Designing a minibinder against a CoA-binding protein

The target is a CoA-binding protein from Actinomycetota.

Target sequence: MESLKDKNKTIALVGASNDPTKYGNKILLNLKSKGFNVVPINNKEEEIDGSPSYRSVTDIKDCPSIINFVVPPNIGIEITKDLVEKGYDNFWYQPGAESEEISNYLKEQGKNYIDDQCIMVVAK

Starting binder sequence: SLLEAAQLLQRFMREEFRRRGNRISKEQIVALIDEFARREPELGRRYPDFFARLKEEISRNRDTYTLQEFSNILFSLAIDLQ

Predicted structure:
């Protein structure tokens, strides 16, 4: 995927957090330390780790090349459906964020997704 | 890498949760971690502290887990120890 080769492309991280004990914080910091452009998506925070946080992927100026999910699958499915209806693509579910409900929906909608790999392993 | 080992363990656990149900006991998880380490002896040799620490975290955090809850602990620990 071109997106991980070009660090100027936007990665939207759905479930980013300021809490250093949370997976969403650890992913954000890992990707930022590697030079990726990561935009945090969180509906409660205005800023995460010095970056502006957005309530929804739809609020980002640039179309993200990857939408990375680290929320529980029961929350992720609702966000996924909304974004698919709005024409988004290139979904990536972290270990534990995936479900058969999500993957079956995305297959039905003809969308590109990854749900069996951790982005921190792939992103160099 | 430790993240790669965590990814392999998570894939193993995903299959086990699918067979056993949505929520399984901490005792079952600890036993499955031991089974994974037995099947992957190179990883067990390379990362013995990781597997020991993971079992401790699993034992003290909750009595039962979903895959998502387990996966969060697994990857949080892998990041911290790498």
């Amino acid at each position: 995927m071109e997106s991980l080769k070009d660090k100027n492309k936007t990665i939207a991280l759905v479930g980013a957090s300021n809490d250093p004990t949370k997976y969403g914080n650890k992913i954000l910091l890992n990707l930022k330390s590697k030079g990726f452009n990561v935009v945090p998506i969180n509906n409660k925070e205005e800023e995460i780790d010095g970056s502006p946080s957005y309530r929804s992927v739809t609020d980002i100026k640039d179309c993200p090349s990857i939408i990375n999910f680290v929320v529980p699958p029961n929350i992720g499915i609702e966000i996924t459906k909304d974004l698919v209806e709005k024409g988004y693509d290139n979904f990536w579910y972290q270990p534990g964020a995936e479900s058969e409900e999500i993957s079956n929906y995305l297959k039905e909608q003809g969308k590109n997704y990854i749900d069996d790999q951790c982005i921190m392993v792939v992103a160099k | 890498s430790l993240l790669e080992a965590a990814q392999l363990l998570q894939r193993f656990m995903r299959e086990e949760f699918r067979r056993r149900g949505n929520r399984i006991s901490k005792e079952q998880i600890v036993a499955l971690i031991d089974e994974f380490a037995r099947r992957e002896p190179e990883l067990g040799r390379r990362y013995p502290d990781f597997f020991a620490r993971l079992k401790e975290e699993i034992s003290r955090n909750r009595d039962t887990y979903t895959l998502q809850e387990f996966s969060n602990i697994l990857f949080s620990l892998a990041i911290d120890l790498q």

Every structure and every gain or loss in binding described here comes from computation, and none has been checked by experiment.

Q: Rate the binder replacements Arg14Met/Gln68Leu as positive, negative, or null for affinity.

A: Negative, by prediction. Met14 gives up arginine's salt bridge to target Glu98 and its hydrogen bond to the backbone of target Asp115. Leu68 stays against target Pro72 and Gly96 while trading Pro73 for Tyr23. The lost polar bonds may be the cost, but either replacement could be responsible. The starting binder remains the reference, the best design so far, on which each mutant is built and against which it is judged.

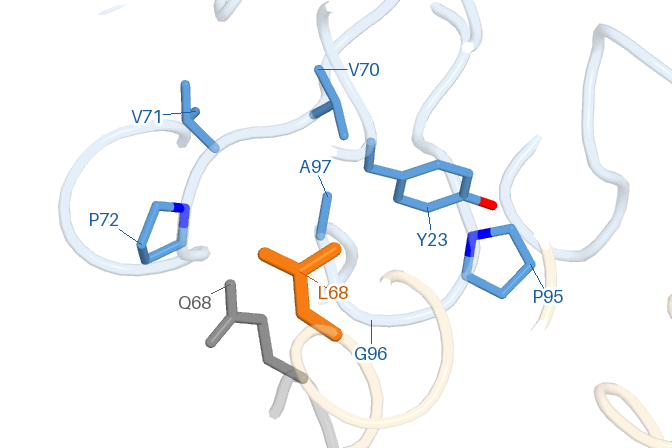
Gln68Leu, with the old side chain in gray, the new one in orange, and target residues including Tyr23, Pro72 and Gly96 in blue. Dashes in these pictures mark polar contacts in a single prediction; a bond that most other predictions lack is treated as absent in the text.

Q: True or false: Gln68Phe strengthens binding to the target.

A: True, predicted binding improves greatly. Glutamine touches target Pro72, Pro73 and Gly96. Phenylalanine leaves Pro73 but adds Val70, Val71 and Ala97, and binder Leu67 now meets target Gly96. A broad, nonpolar ring probably covers this largely hydrophobic patch better than a polar amide can. This mutant becomes the reference.

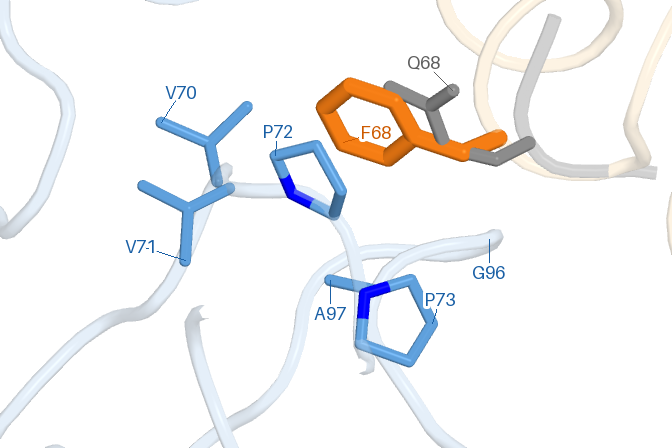
Gln68Phe among target Val70, Val71, Pro72, Pro73, Gly96 and Ala97.

Q: Does Leu67His/Phe75Val disrupt the binder's association with the target?

A: Yes, modelled association is severely disrupted. His67 touches target Gly96 just as leucine does. Phe75 spans target Tyr23, Pro95 and Cys118, whereas the shorter valine reaches only Tyr23. Lost nonpolar coverage is a plausible cause, although the histidine may contribute.

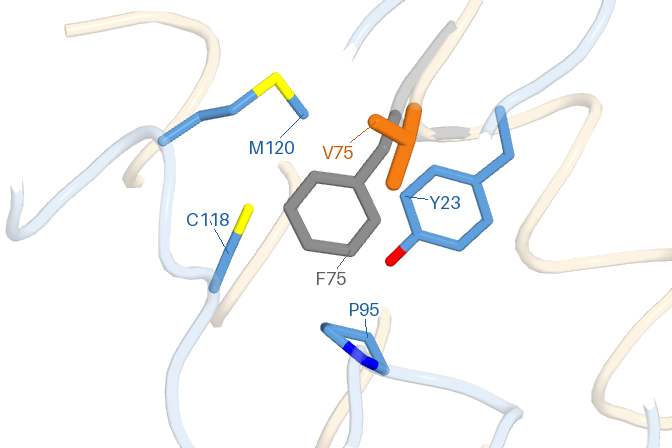
Phe75Val beside target Tyr23, Pro95, Cys118 and Met120.

Q: Any binding penalty from Gln7Met/Phe68His?

A: Yes, a penalty is predicted. Met7 lies against target Pro95, Gln117 and Cys118 but lacks glutamine's hydrogen bond to the Cys118 backbone. His68 gains a hydrogen bond to the backbone of target Gly96 while losing Val70 and Ala97. A smaller, more polar ring may suit this patch less well, though its effect cannot be separated from that of Met7.

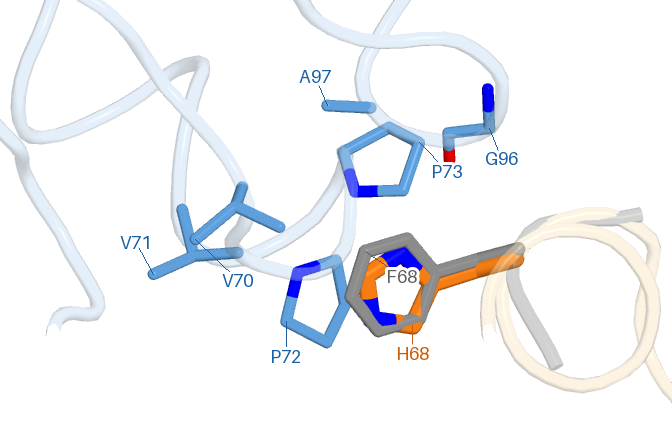
Phe68His with target Val70, Val71, Pro72, Gly96 and Ala97.

Q: Does the Phe75Asp mutant outperform the reference at binding?

A: No, it is predicted to underperform. Aspartate forms a hydrogen bond with target Tyr23 but no longer reaches Pro95 or Cys118. Taking a charged group out of water is costly, and the new bond probably cannot repay both that cost and the loss of the ring.

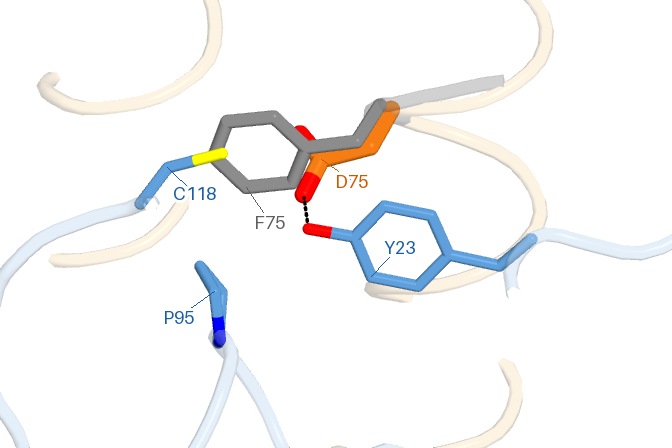
Phe75Asp near target Tyr23, Pro95 and Cys118.

Q: Is Ser71Arg positive, negative, or null for affinity?

A: Strongly negative, according to the prediction. Serine only grazes target Pro95 and Gly96. Arginine presses against Tyr23 and Pro95 and hydrogen-bonds to the Pro95 backbone, but binder Leu67, Phe68 and Asn72 lose touch with target Gly96, Ala97 and Tyr23, respectively. The long side chain seems to make its contacts by crowding out its neighbors.

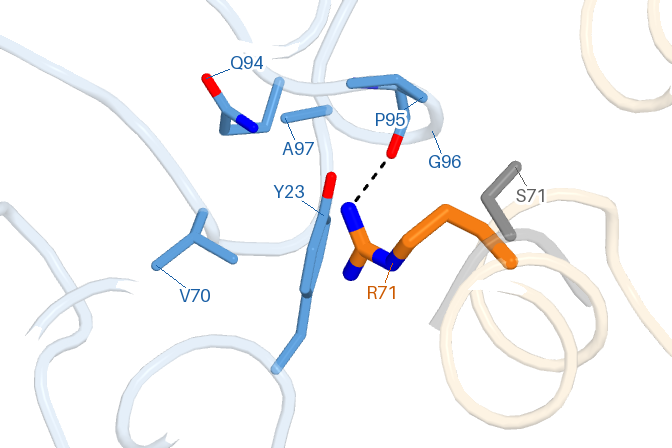
Ser71Arg amid target Tyr23, Pro95, Gly96 and Ala97.

Q: True or false: Gln10Leu strengthens binding to the target.

A: False; computed binding gets weaker. Both side chains rest against target Pro95, so the contacts do not explain the difference.

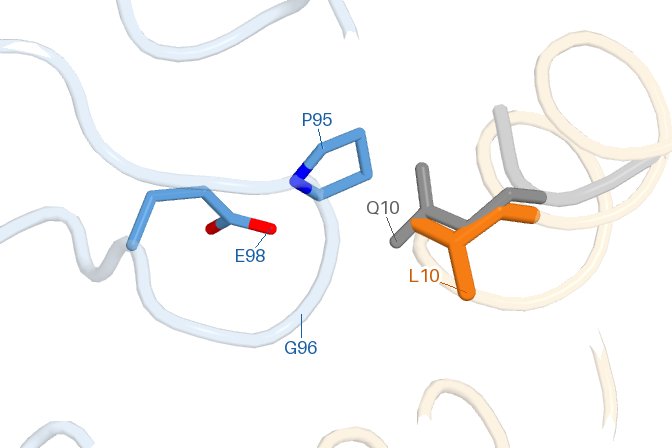
Gln10Leu beside target Pro95, Gly96 and Glu98.

Q: Does Phe68Ala/Asp80Met disrupt association with the target?

A: Yes, a large disruption is predicted. Of the target patch that Phe68 covers, alanine retains only Gly96. Met80 gives up aspartate's salt bridge to target Lys26 and finds no lasting contact in its place. Both losses could matter, and their shares are unknown.

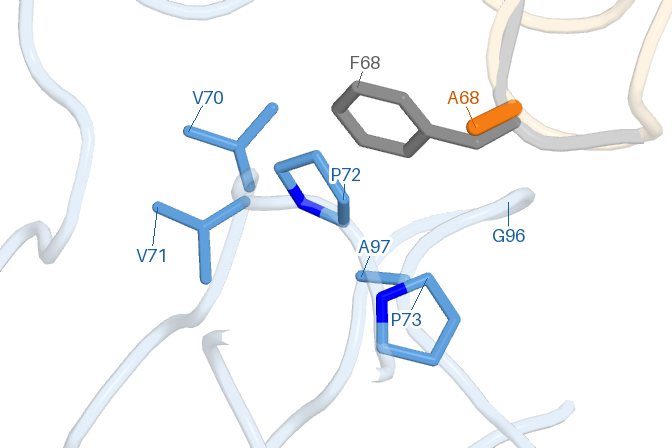
Phe68Ala with target Val70, Val71, Pro72, Gly96 and Ala97.

Q: Any binding penalty from Gln7Val/Arg11Gln?

A: None is predicted, and no bonus either. Val7 loses the contact with target Gln117 and the hydrogen bond to the Cys118 backbone, while Gln11 preserves arginine's bond to the backbone of target Asp116. A new hydrogen bond from binder Ser76 to the backbone of target Thr21 may compensate, or Gln7 may simply be dispensable. Neither replacement is kept.

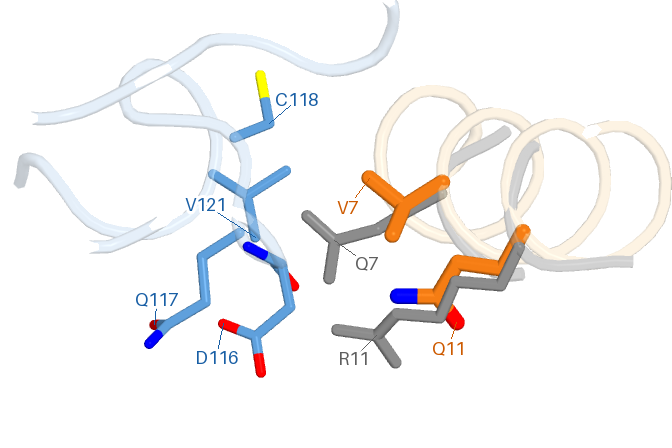
Gln7Val/Arg11Gln near target Asp116, Gln117, Cys118 and Val121.

Q: Does the Asn72Ala/Ser76Ala mutant outperform the reference at binding?

A: Yes, it is predicted to outperform. Binder position 72 still touches target Tyr23, and position 76 still touches target Lys26, so no new partner accounts for the gain. Alanine favors helices and has no polar side-chain group to strip of water, which may help at either site. Both replacements join Phe68 in the reference.

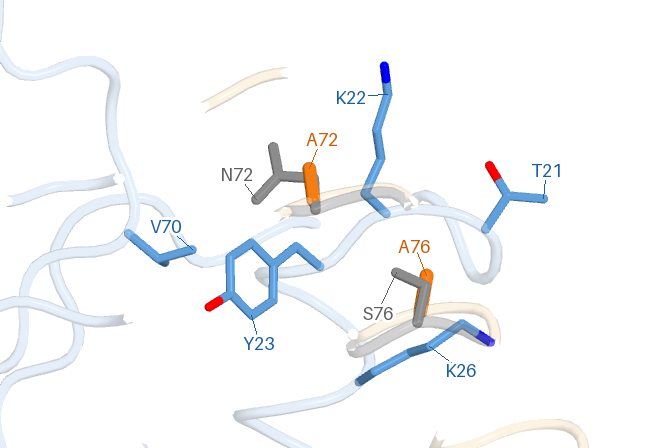
Asn72Ala/Ser76Ala alongside target Thr21, Tyr23 and Lys26.

Q: Rate Ser71Asn as positive, negative, or null for affinity.

A: Negative, as modelled. Serine brushes target Tyr23, Pro95 and Gly96, while asparagine sits firmly against Pro95. Taken with the arginine result, this suggests there is little room here for a larger side chain.

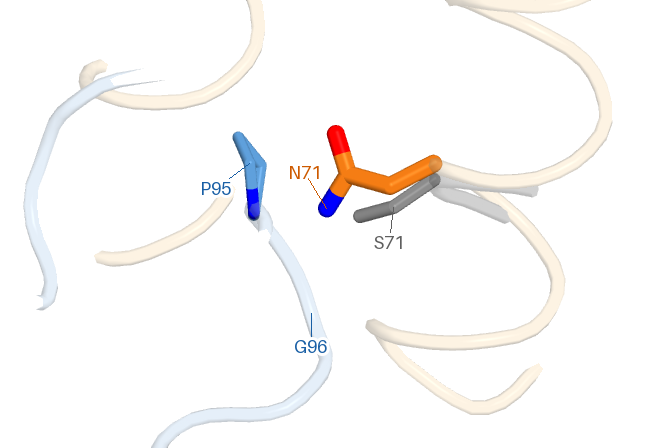
Ser71Asn next to target Pro95 and Gly96.

Q: True or false: Leu43Ile strengthens binding to the target.

A: False; predicted binding is essentially unchanged. This position is in the binder's third helix, and neither side chain makes sustained contact with the target. The reference keeps leucine.

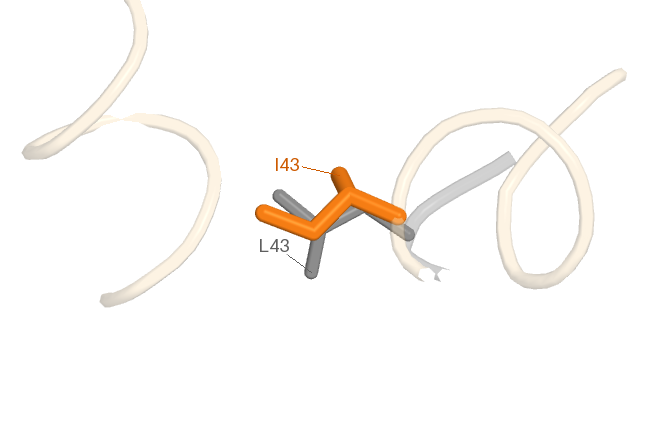
Leu43Ile, with no target residue close enough to be drawn.

Q: Does Gln10Tyr/Ile79Phe disrupt the binder's association with the target?

A: No, association is predicted to improve. Tyr10 keeps the contact with target Pro95, extends to Glu98 and Asp116, and hydrogen-bonds to Glu98. Phe79 stays on target Lys26 and exchanges Met120 for Asn30, while binder Ser71 settles against target Pro95. Tyrosine's ring and hydroxyl seem suited to a proline flanked by acidic residues, but the gain belongs to the pair. Both are carried into the reference.

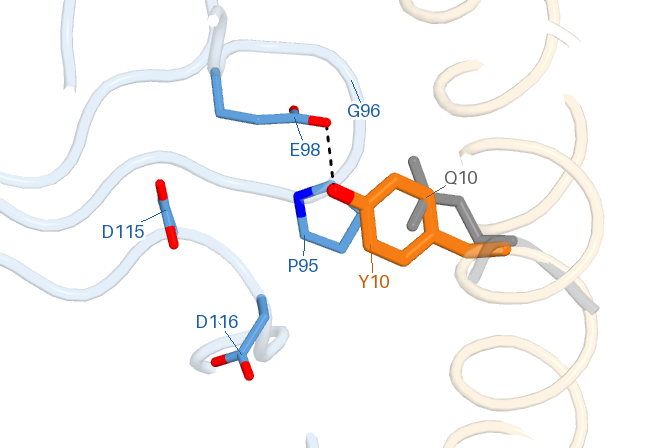
Gln10Tyr with target Pro95, Glu98 and Asp116.

Q: Any binding penalty from Gln7Asn/Ser71Asn?

A: Yes, a computed penalty. Asn7 keeps glutamine's links to target Gln117 and Cys118 and adds a hydrogen bond to the Asp116 backbone. Asn71 touches target Pro95 as serine does, but binder Phe68 loses a contact it makes with target Tyr23 in the reference. Asn71 is the likelier cause, since it is also unfavorable alone.

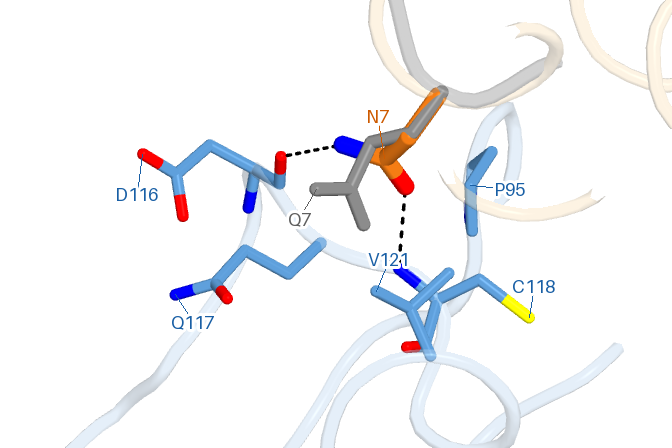
Gln7Asn near target Asp116, Gln117 and Cys118.

Q: Does the Arg23Glu/Arg60Ser mutant outperform the reference at binding?

A: No, they are expected to perform alike. Binder position 23 is in a loop and position 60 is in the fourth helix, and neither engages the target steadily before or after. That probably explains why the shift in charge matters so little. The reference stands.

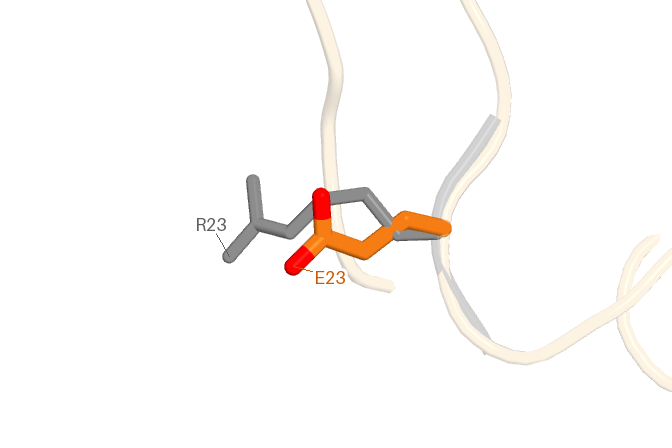
Arg23Glu on the binder, with no target residue near enough to show.

Q: Is Glu57Leu/Ser71Asn positive, negative, or null for affinity?

A: The prediction is negative. Binder position 57, in the fourth helix, has no stable target partner with either side chain. Position 71 stays against target Pro95, and binder Phe68 again parts from target Tyr23. The recurring pattern points to Asn71, although a contribution from Leu57 is not excluded.

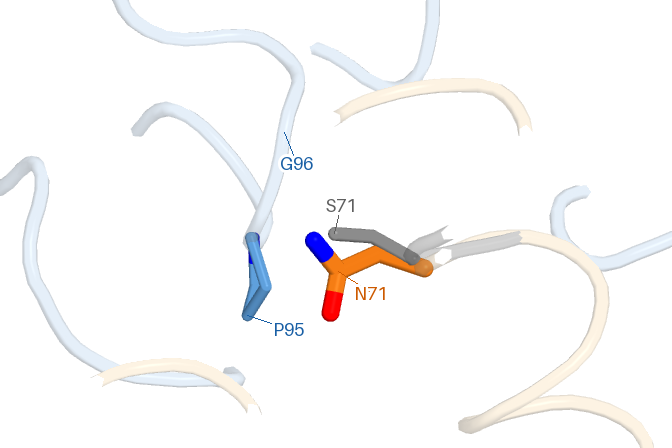
Ser71Asn beside target Pro95 and Gly96.

Q: True or false: Arg11Leu strengthens binding to the target.

A: False; modelled binding stays about the same. Leucine leans against target Asp116, whereas arginine hydrogen-bonds to its backbone. That bond therefore appears replaceable. Arg11 stays in the reference.

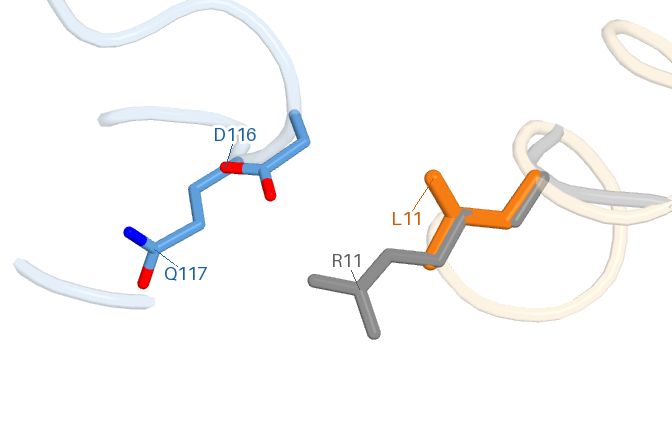
Arg11Leu next to target Asp116 and Gln117.

Q: Does Ala72Ile disrupt association with the target?

A: Yes, predicted association weakens. Both side chains touch target Tyr23, but with isoleucine present, binder Phe68 no longer does. The branched side chain may crowd the tyrosine, and a new contact between binder Phe79 and target Met120 apparently does not make up for it.

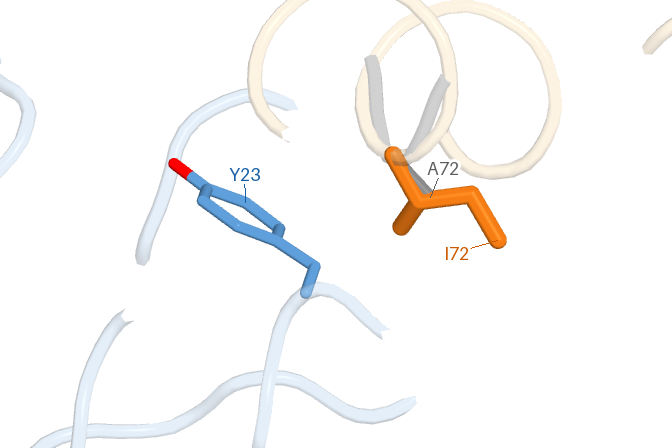
Ala72Ile beside target Tyr23.

Q: Any binding penalty from Leu67Phe/Phe75Tyr?

A: Yes, a large one is predicted. Phe67 keeps leucine's contact with target Gly96, and Tyr75 retains target Tyr23, Pro95 and Cys118 but loses Met120. Binder Gln7, Phe68 and Ser71 also slip away from target Gln117, Tyr23 and Pro95, respectively. Extra bulk at position 67, a hydroxyl in nonpolar surroundings at position 75, or both may unsettle the wider fit.

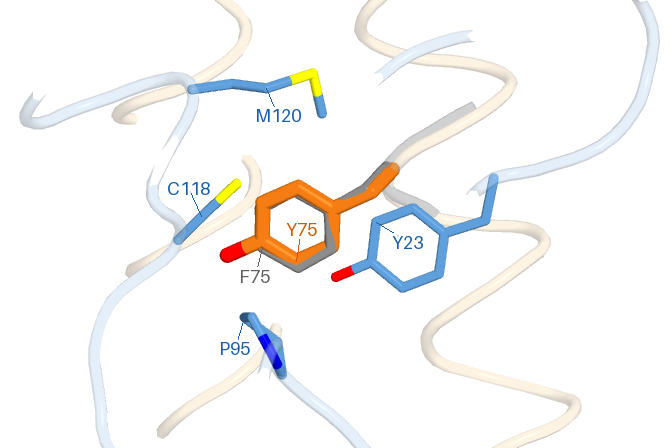
Phe75Tyr among target Tyr23, Pro95, Cys118 and Met120.

The best design overall carries Gln10Tyr/Gln68Phe/Asn72Ala/Ser76Ala/Ile79Phe. It is predicted to bind far better than the starting binder, and its interface is modelled with confidence.

Final binder sequence: SLLEAAQLLYRFMREEFRRRGNRISKEQIVALIDEFARREPELGRRYPDFFARLKEEISRNRDTYTLFEFSAILFALAFDLQ

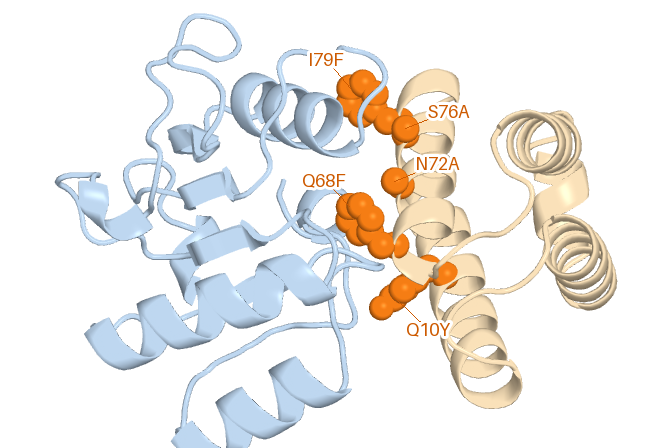
The whole final complex, with the target in pale blue, the binder in pale orange, and the side chains that differ from the start as orange spheres.

The predictions favor a binder that meets this target with its first and fifth helices and lays aromatic rings on the nonpolar patches. The clearest case is binder Phe68, over target Val70, Val71, Pro72, Gly96 and Ala97. Binder Phe75, against target Tyr23, Pro95, Cys118 and Met120, is also worth keeping, since every mutant that replaces it fares worse, though only aspartate is tested alone. Binder Tyr10 and Phe79 are favored as a pair, the first reaching target Pro95 and Glu98 and the second Lys26 and Asn30.

Between the rings, the predictions favor small binder side chains: serine at 71 and the paired alanines at 72 and 76. Binder Arg14 and Asp80 make polar bonds that are reasonable to preserve, although neither is tested alone. Position 11 tolerates change, as do positions 23, 43 and 60 away from the interface. The choices to avoid are leucine at 10, aspartate at 75, a smaller or more polar residue in place of Phe68, and added bulk at 71 or 72, even when it brings a new contact or hydrogen bond.